# A nanobody against non-heme chloroperoxidase, change by change

The target was a non-heme chloroperoxidase from Actinomycetes. Its site combined helices, bearing both hydrophobic and charged side chains, with neighbouring loops rich in aspartate.

Target sequence: MDTYASDLADLVEALDLTDLAVIGHSTGGGEVVRYAAQHGVGRVTKVITAGAVPPVMIKSDSNPDGSPIEVFDGIREGVLKDRSQFYQDLSVPFYGFNRDGAKVSQGLKDDFWRQGMLAGLTAAYDCVKAFSETDFTEDLKSLDVPIFIAQGDDDQIVPIHDAALKTIELVKHGTLKVYPGAPHGIAGDYQAELDADILAFLGS

Starting nanobody: QVQLVESGGGLVQPGRSLRLSCAASGYNIDYTLMAWYRQAPGKQRELVASIFLRDVTHYADSVKGRFTISRDNGKNTVYLQMNSLKPEDTAVYYCNVPFNRYWGQGTQVTVSS

A model of the two together, with the target as the first chain:
């Protein structure tokens, strides 16, 4: 899983793409933010993030209330121990299936597991470091284009207090939408609302 | 309203065991990240143990092999089993939901002859 914004920059430059809107969910939100800030000047006109890891998840000087590295060490241990079961279990809080009144979708759990298992073990392990320890604070401050920031307030994977609620305070041209009760994996009833909000942003 | 209520602390001799309980209300603990922290007098609060998903656990080096975190979803309760207690384990122990920043009031554990 190459997360480097420079790989995206090489593709965009080779194809000479301009007037781009870039969208990223979770870790992909970090990739598009870094791309737009460091490589996308003059090409990217809008940024969209959904449940995205920026600014930074780990406890640090820029995120003093963030989770300590030991929490992410536990996640890495879980990936190494039994990655197949880890993804099966992770799908539950990812979609909020552990919440009262949730309608559990076995199809979504299996799809999540299948997508997770497509990655190599080393890539999956290293991705934990990339999404938890990369600090996007300066990338966010440097963005000169509009950014739409979407997140559920019951995101059990990327805490909203470390993510969207901080990001809106760092960007120059931010629009924040919080989806009450929504999980990390926005699906079902929230998906139509999110789609409409993204389309409205793109037409602005 | 989310509440986390710790219990099971007390005064014990070195080498003995205690089990701490954290009863949660207003928050479903199933599959969520739950943690135990402790704070000794004059020290910063430190992570002791965490549990995520079904059985993804992590322990501070100072407690590995002696402490076990677990949960009972039927009682909506997280446990910390503390075996082979040492004087340096003396602290206030806090239950925590790291991602939502919920904290209990703490329970005192004192290990002394």
């Amino acid at each position: 899983m190459d997360t480097y914004a420079s790989d995206l920059a090489d593709l965009v430059e080779a194809l000479d793409l301009t007037d781009l809107a870039v969208i990223g969910h979770s870790t992909g939100g970090g990739e598009v933010v870094r791309y737009a800030a460091q490589h996308g000047v003059g090409r990217v006109t809008k940024v969209i993030t959904a449940g995205a890891v920026p600014p930074v998840m780990i406890k640090s000087d820029s995120n003093p209330d963030g989770s300590p590295i030991e929490v992410f060490d536990g996640i890495r241990e879980g990936v190494l121990k039994d990655r197949s079961q880890f993804y099966q279990d992770l799908s539950v809080p990812f979609y909020g299936f552990n919440r009262d009144g949730a309608k559990v979708s076995q199809g979504l759990k299996d799809d999540f597991w299948r997508q997770g298992m497509l990655a190599g073990l080393t890539a999956a392990y290293d991705c934990v470091k990339a999404f938890s320890e990369t600090d996007f604070t300066e990338d966010l401050k440097s963005l000169d284009v509009p950014i739409f920031i979407a997140q559920g307030d019951d995101d059990q994977i990327v805490p909203i207090h470390d993510a969207a609620l901080k990001t809106i305070e760092l960007v120059k041209h931010g629009t924040l939408k919080v989806y009450p009760g929504a999980p990390h994996g926005i699906a079902g009833d929230y998906q139509a609302e999110l789609d409409a909000d993204i389309l409205a942003f793109l037409g602005s | 309203q989310v509440q986390l209520v710790e219990s099971g602390g007390g005064l014990v001799q070195p080498g003995r065991s205690l089990r701490l309980s954290c009863a949660a209300s207003g928050y479903n603990i199933d599959y969520t990240l739950m943690a135990w922290y402790r704070q000794a007098p004059g020290k910063q609060r430190e992570l002791v143990a965490s549990i995520f998903l079904r059985d993804v656990t992590h322990y501070a080096d100072s407690v590995k092999g002696r402490f076990t975190i677990s949960r009972d979803n039927g009682k909506n309760t997280v446990y910390l089993q503390m075996n082979s207690l040492k004087p340096e384990d003396t602290a206030v122990y806090y239950c925590n939901v790291p991602f939502n920043r919920y904290w209990g009031q703490g329970t005192q554990v004192t290990v002394s002859s």

All structures and binding outcomes here were computed, not measured. Residues are numbered sequentially along each chain, without an antibody numbering scheme.

In the starting model, the binder's CDR1 hydrogen-bonded to target Asn98 and Arg99, CDR2 lay against the helices around target Phe86 and Leu90, and CDR3 reached target Asp65 and Pro159. Each mutant was compared with the parent, meaning the best design up to that point.

## 1. p.Phe99Trp

With p.Phe99Trp in CDR3, predicted binding was essentially unchanged. Phenylalanine had rested on target Pro159. Tryptophan also reached target Ser67, Gln156 and Ile157 and hydrogen-bonded to the Gln156 backbone, but the wider footprint brought no evident benefit, and Phe99 stayed.

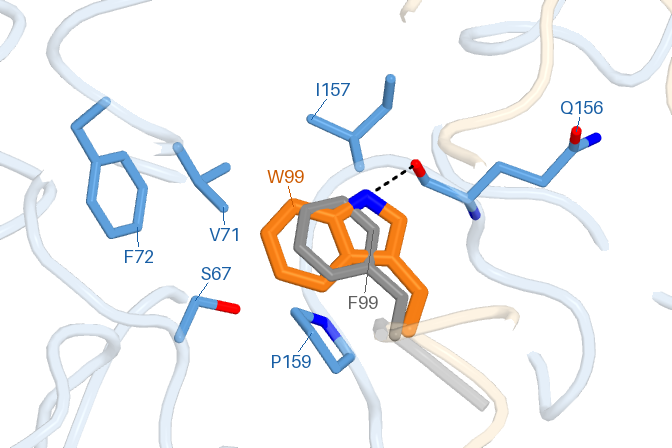
The p.Phe99Trp change, with the old side chain gray, the new one orange, and target residues including Gln156, Ile157 and Pro159 blue. These views use one predicted model apiece and draw its polar contacts as dashes; the text goes by what most predictions agree on, which may be fewer bonds.

## 2. p.His58Ala

The CDR2 mutant p.His58Ala was predicted to bind better and became the parent. Histidine had touched target Glu70 and Gly74, whereas alanine kept only Glu70. Binder Leu47 shifted from target Glu70 to Pro68, and binder Val56 from target Gly78 to Ile75. Removing the ring may have let these hydrophobic side chains find more suitable partners.

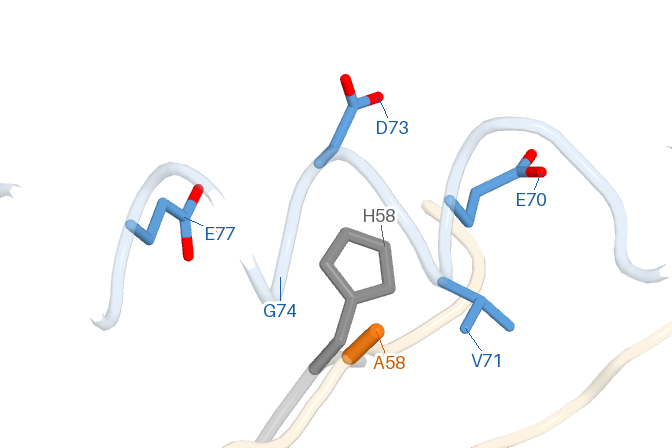
The p.His58Ala change beside target Glu70 and Gly74.

## 3. p.Arg54Met

In CDR2, p.Arg54Met was predicted to weaken binding and was dropped. Arginine had formed a salt bridge with target Asp89; methionine lay instead against target Lys81, Asp82, Gln85 and Phe86. Binder Phe52 lost target Leu90, binder Leu53 lost target Pro93, and binder Asn28 lost its hydrogen bond to target Arg99. This wider disturbance may have mattered more than the missing charge.

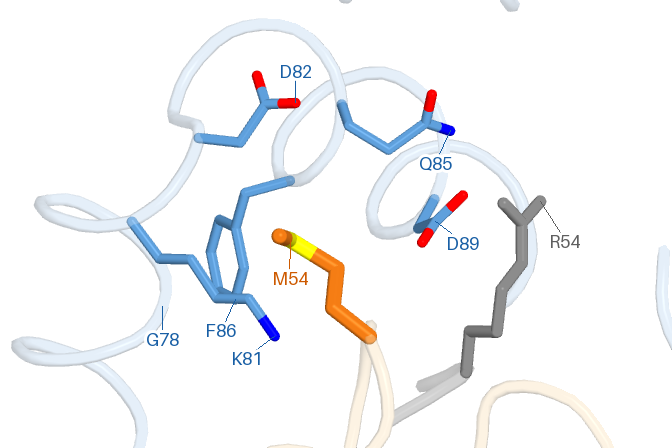
The p.Arg54Met change with target Lys81, Gln85, Phe86 and Asp89.

## 4. p.Arg54Lys

Predicted binding held steady with p.Arg54Lys. Lysine preserved both the positive charge and the salt bridge to target Asp89, as expected of a conservative replacement. The parent kept arginine.

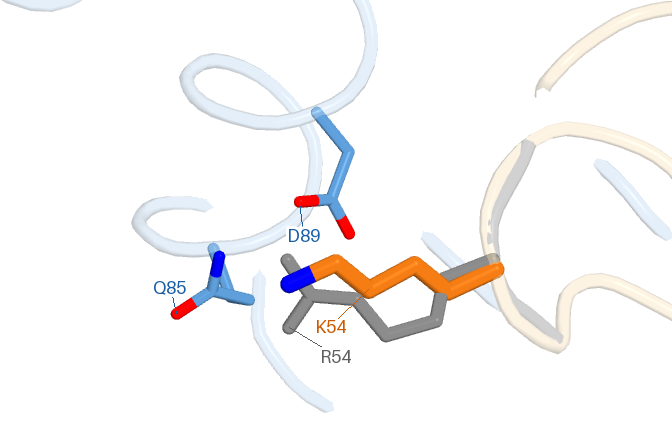
The p.Arg54Lys change near target Gln85 and Asp89.

## 5. p.Arg101Lys

The CDR3 mutant p.Arg101Lys was predicted to bind about as well as the parent and was not adopted. Lysine retained the salt bridge to target Asp162 but exchanged arginine's packing against target Asp65 and His161 for a hydrogen bond to the Asp65 backbone, apparently an even trade.

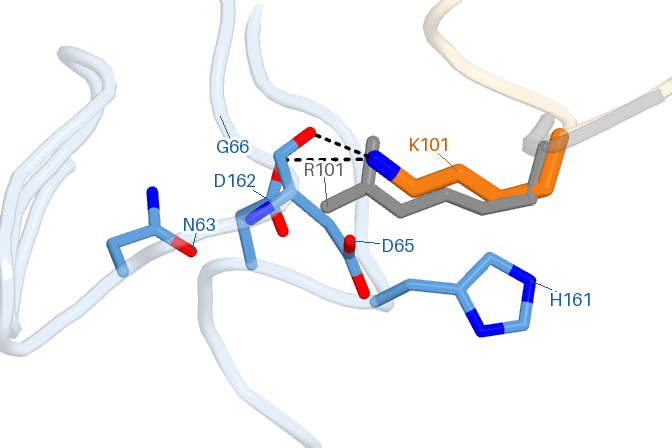
The p.Arg101Lys change among target Asp65, His161 and Asp162.

## 6. p.Tyr31Asn

In CDR1, p.Tyr31Asn left predicted binding much the same. The smaller asparagine still met target Val92 and Pro93 but no longer reached target Asp89 or Asn98, suggesting that those contacts of the ring were dispensable. Tyrosine remained in the parent.

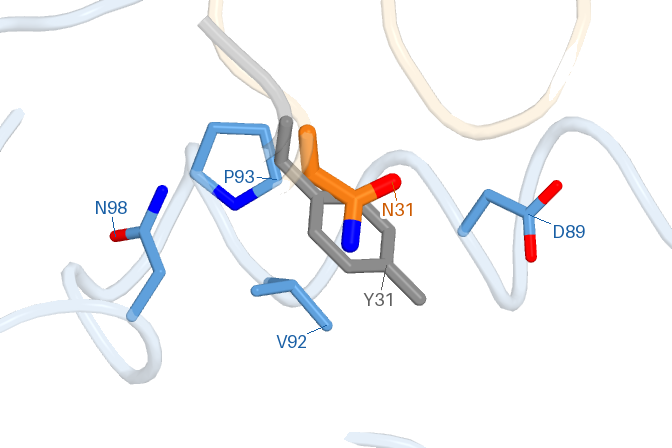
The p.Tyr31Asn change with target Asp89, Val92, Pro93 and Asn98.

## 7. p.Thr32Gln

The neighbouring change, p.Thr32Gln, made no appreciable difference to predicted binding and was set aside. Threonine had only grazed target Asn98, Arg99 and Gln156, while glutamine hydrogen-bonded to Gln156. Such a bond may do little more than replace bonds to water.

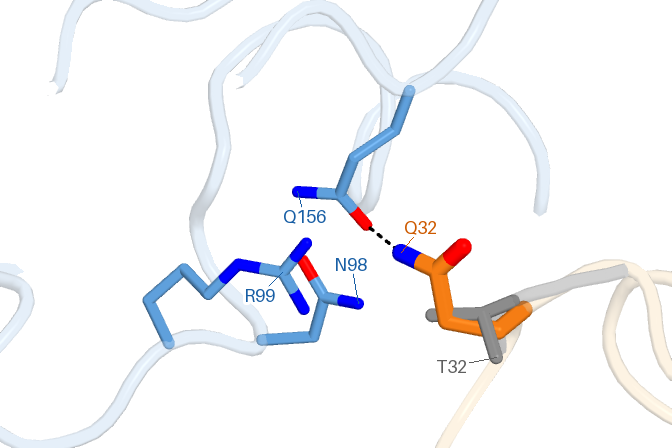
The p.Thr32Gln change near target Asn98, Arg99 and Gln156.

## 8. p.Pro98Asn

Predicted binding was improved by p.Pro98Asn in CDR3, which joined p.His58Ala in the parent. Neither side chain made firm contact: proline brushed target Ser67, and asparagine skimmed target Asp155, Gln156, Pro159 and His161. However, the backbone of binder Phe99 gained a hydrogen bond to target His161, and binder Asn100 gained one to the backbone of target Asp65. Binder Leu47 replaced Leu33 against target Val71, and the losses included the salt bridge from binder Arg101 to target Asp162. Proline restricts the backbone, so its removal plausibly let the loop settle differently.

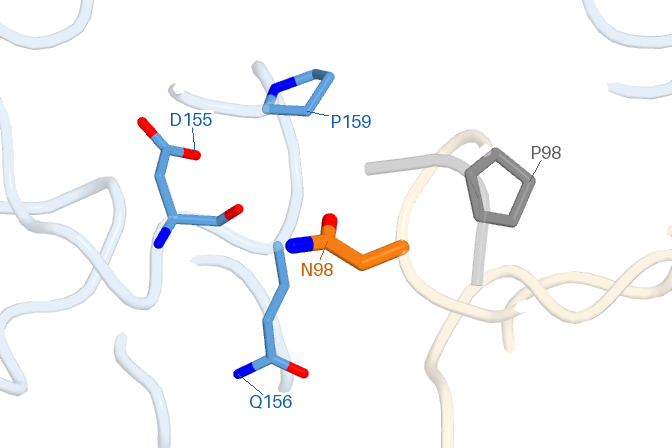
The p.Pro98Asn change near target Asp155, Gln156 and Pro159, with the old binder overlaid on the new pose.

## 9. p.Tyr59Phe

The CDR2 mutant p.Tyr59Phe was level with the parent in predicted binding and was not kept. With or without its hydroxyl, the ring sat at the edge of the interface, scarcely reaching target Glu70.

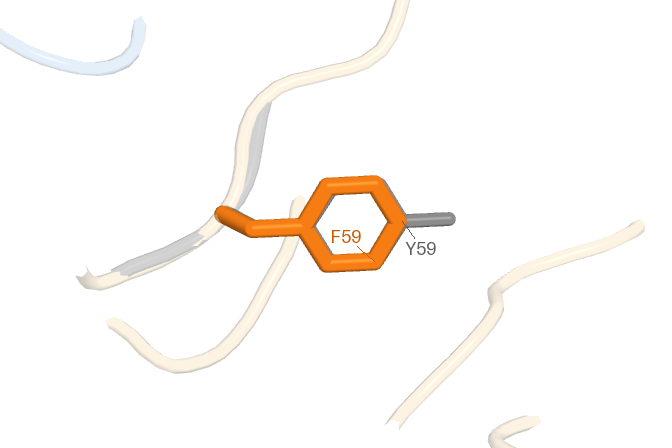
The p.Tyr59Phe change, with no target residue near enough to be drawn.

## 10. p.Asn100Tyr

In CDR3, p.Asn100Tyr was predicted to impair binding severely and was discarded. Asparagine's hydrogen bond to the target Asp65 backbone gave way to one with target Gly66, and the ring pressed against both residues. Across the interface, binder Phe52 and Val56 lost target Ile75, and binder Leu47 lost target Val71. Accommodating the ring may have tilted the nanobody away from that helix patch.

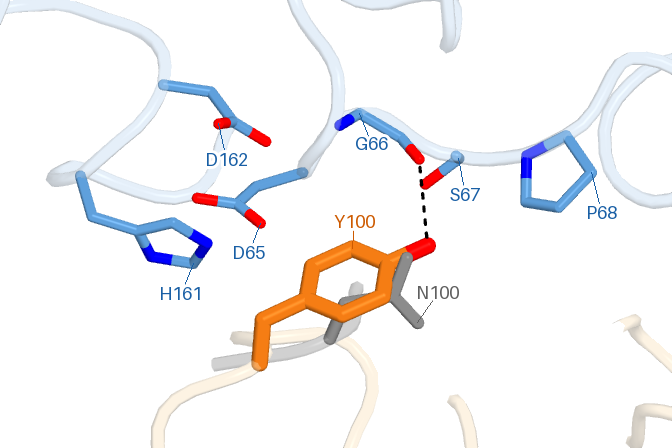
The p.Asn100Tyr change beside target Asp65, Gly66 and His161.

## 11. p.Ser50Arg

The CDR2 mutant p.Ser50Arg was predicted to bind far worse, so serine stayed. Both side chains made only glancing contact with target Val71. Although the binder gained contacts with target Gln156, its Leu47 again lost target Val71, and its Phe52 and Val56 lost target Ile75. A long, charged side chain probably fitted poorly beside this hydrophobic surface.

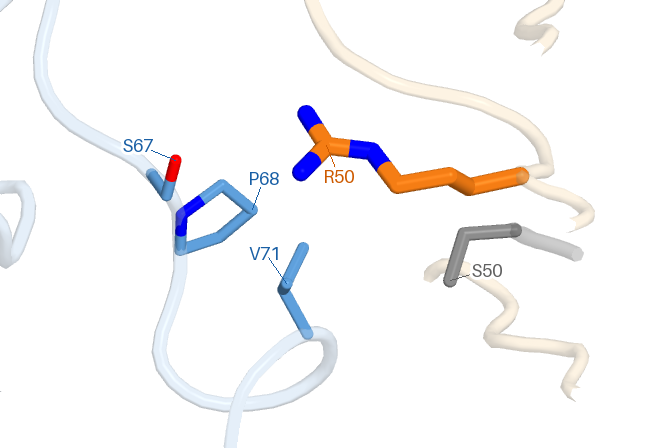
The p.Ser50Arg change with target Ser67, Pro68 and Val71.

## 12. p.Asp55Ala

Predicted binding was about the same after p.Asp55Ala in CDR2, and the parent stood. Aspartate had been marginally in touch with target Lys81, and alanine had no consistent partner. Although the aspartate had lain near the like-charged target Asp89 in the starting model, removing it gave no clear gain.

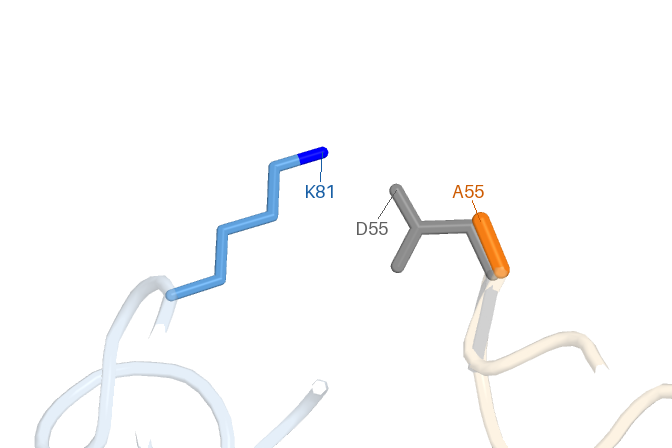
The p.Asp55Ala change near target Lys81.

## 13. p.Leu53Gly

With p.Leu53Gly in CDR2, predicted binding was reduced, and leucine was retained. It had nestled among target Phe86, Asp89, Leu90 and Pro93, whereas glycine made no lasting contact. New packing elsewhere, on target Val71 and Phe72, apparently could not make up for uncovering this largely hydrophobic patch.

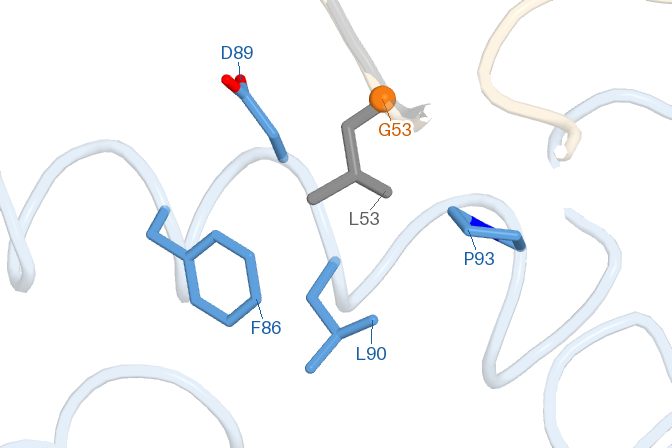
The p.Leu53Gly change among target Phe86, Asp89, Leu90 and Pro93.

## 14. p.Arg54Gly

The p.Arg54Gly mutant was predicted to bind much like the parent and was not carried forward. Glycine gave up the salt bridge and hardly touched target Asp89. The ion pair therefore seemed to contribute little, at least in this parent.

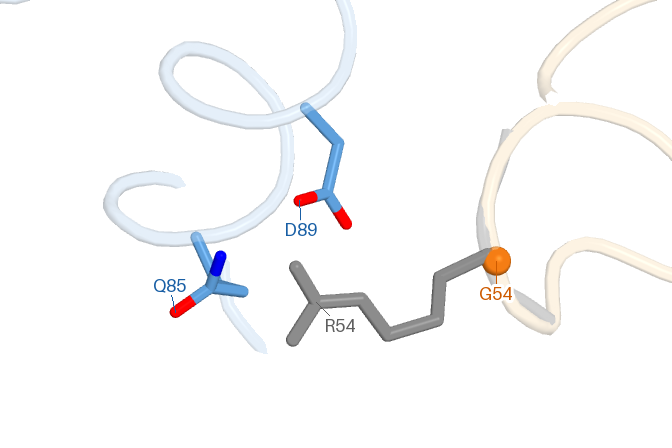
The p.Arg54Gly change beside target Gln85 and Asp89.

## 15. p.Val56Ile

In CDR2, p.Val56Ile had little effect on predicted binding, and valine stayed. Isoleucine kept valine's contacts with target Ile75 and Phe86 and added target Gly74 and Gly78. Valine probably already supplied the useful hydrophobic packing.

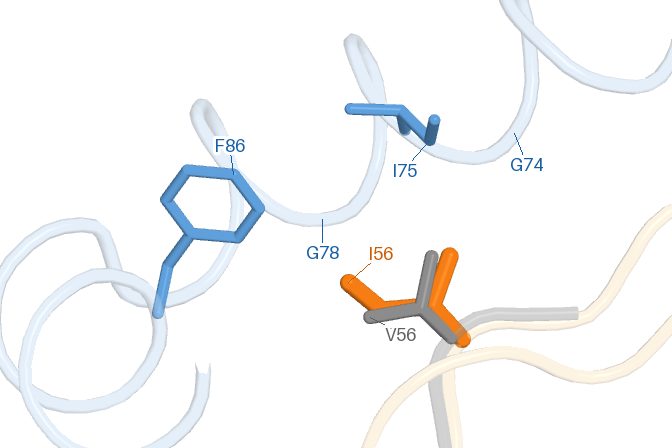
The p.Val56Ile change with target Gly74, Ile75, Gly78 and Phe86.

## 16. p.Leu53Ile

The change p.Leu53Ile was predicted to weaken binding greatly and was rejected. Isoleucine still met target Phe86, Asp89 and Leu90 but missed Pro93, while binder Val56 slipped from target Ile75 to Gly74. Branching closer to the backbone may have displaced CDR2, though the contacts did not fully explain why this cost more than glycine.

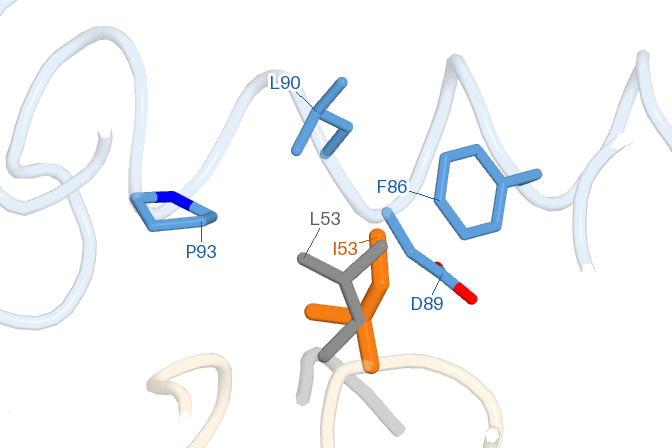
The p.Leu53Ile change against target Phe86, Asp89, Leu90 and Pro93.

## 17. p.Leu33Thr

The CDR1 mutant p.Leu33Thr was predicted to bind worse and was not kept. Leucine had lightly touched target Val71, and threonine had no stable contact. Hydrogen bonds formed elsewhere to target Asp154 and Gln156, but the one from the binder Phe99 backbone to target His161 disappeared. Leucine may have helped indirectly, by supporting CDR3.

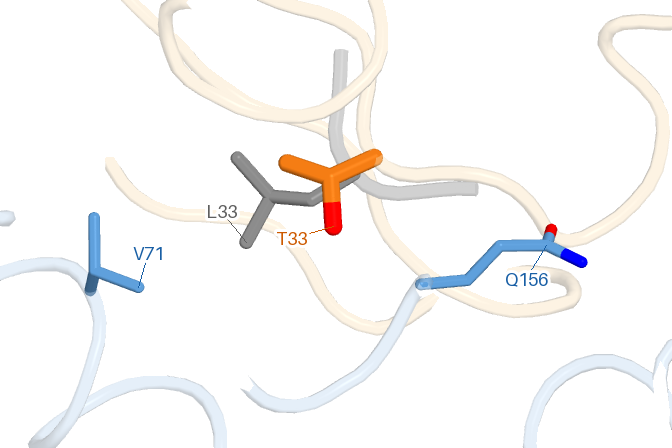
The p.Leu33Thr change near target Val71 and Gln156.

## 18. p.Arg54Ser

Predicted binding was effectively unchanged by p.Arg54Ser, so the parent remained. Serine replaced the salt bridge to target Asp89 with a hydrogen bond. With lysine and glycine also tolerated, methionine's penalty looked more like a result of rearranged packing than of lost charge.

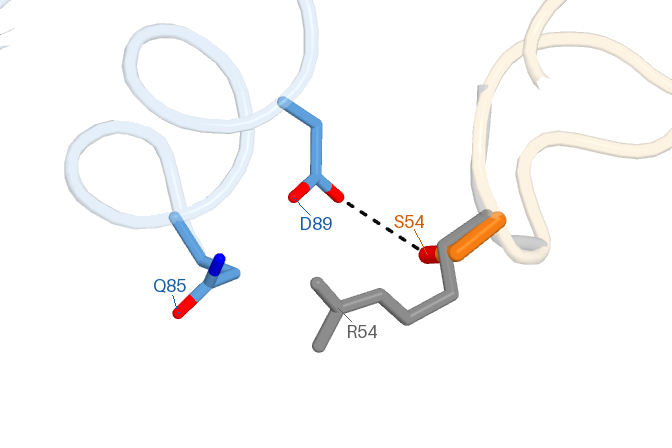
The p.Arg54Ser change with target Gln85 and Asp89.

## The final design and what the predictions favored

The best design was p.His58Ala/p.Pro98Asn, which was predicted to bind far better than the starting nanobody and had a confidently modelled interface.

Final sequence: QVQLVESGGGLVQPGRSLRLSCAASGYNIDYTLMAWYRQAPGKQRELVASIFLRDVTAYADSVKGRFTISRDNGKNTVYLQMNSLKPEDTAVYYCNVNFNRYWGQGTQVTVSS

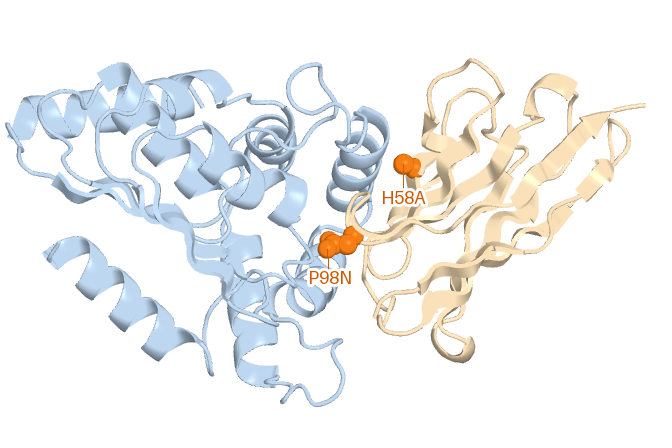
The whole final complex, with the target pale blue, the binder pale orange and the side chains of p.His58Ala/p.Pro98Asn as orange spheres.

On the helical side of the site, the predictions favored closely fitted hydrophobic side chains. Binder Leu53 covered target Phe86, Leu90 and Pro93, and neither glycine nor isoleucine could stand in for it. Binder Phe52 and either valine or isoleucine at position 56 met target Ile75, while binder Leu47 met target Pro68 and Val71. The contact between binder Val56 and target Ile75 appeared with p.His58Ala and vanished in every severely impaired mutant, making it a useful sign of good seating.

On the loop side, the favored design relied largely on hydrogen bonds involving backbone atoms: from binder Asn28 and Asp30 to target Asn98, from binder Phe99 to target His161, and from binder Asn100 to target Asp65.

Within the binder, the predictions preferred a small alanine at 58, asparagine over proline at 98, and leucine over threonine at 33. They disfavored arginine at 50, methionine at 54 and tyrosine at 100. Extra contacts at 32, 56 or 99 brought no clear gain, and the salt bridge at 54 appeared optional. Overall, they favored side chains that let the nanobody rest on the hydrophobic patch while keeping its hydrogen bonds to the target's loops.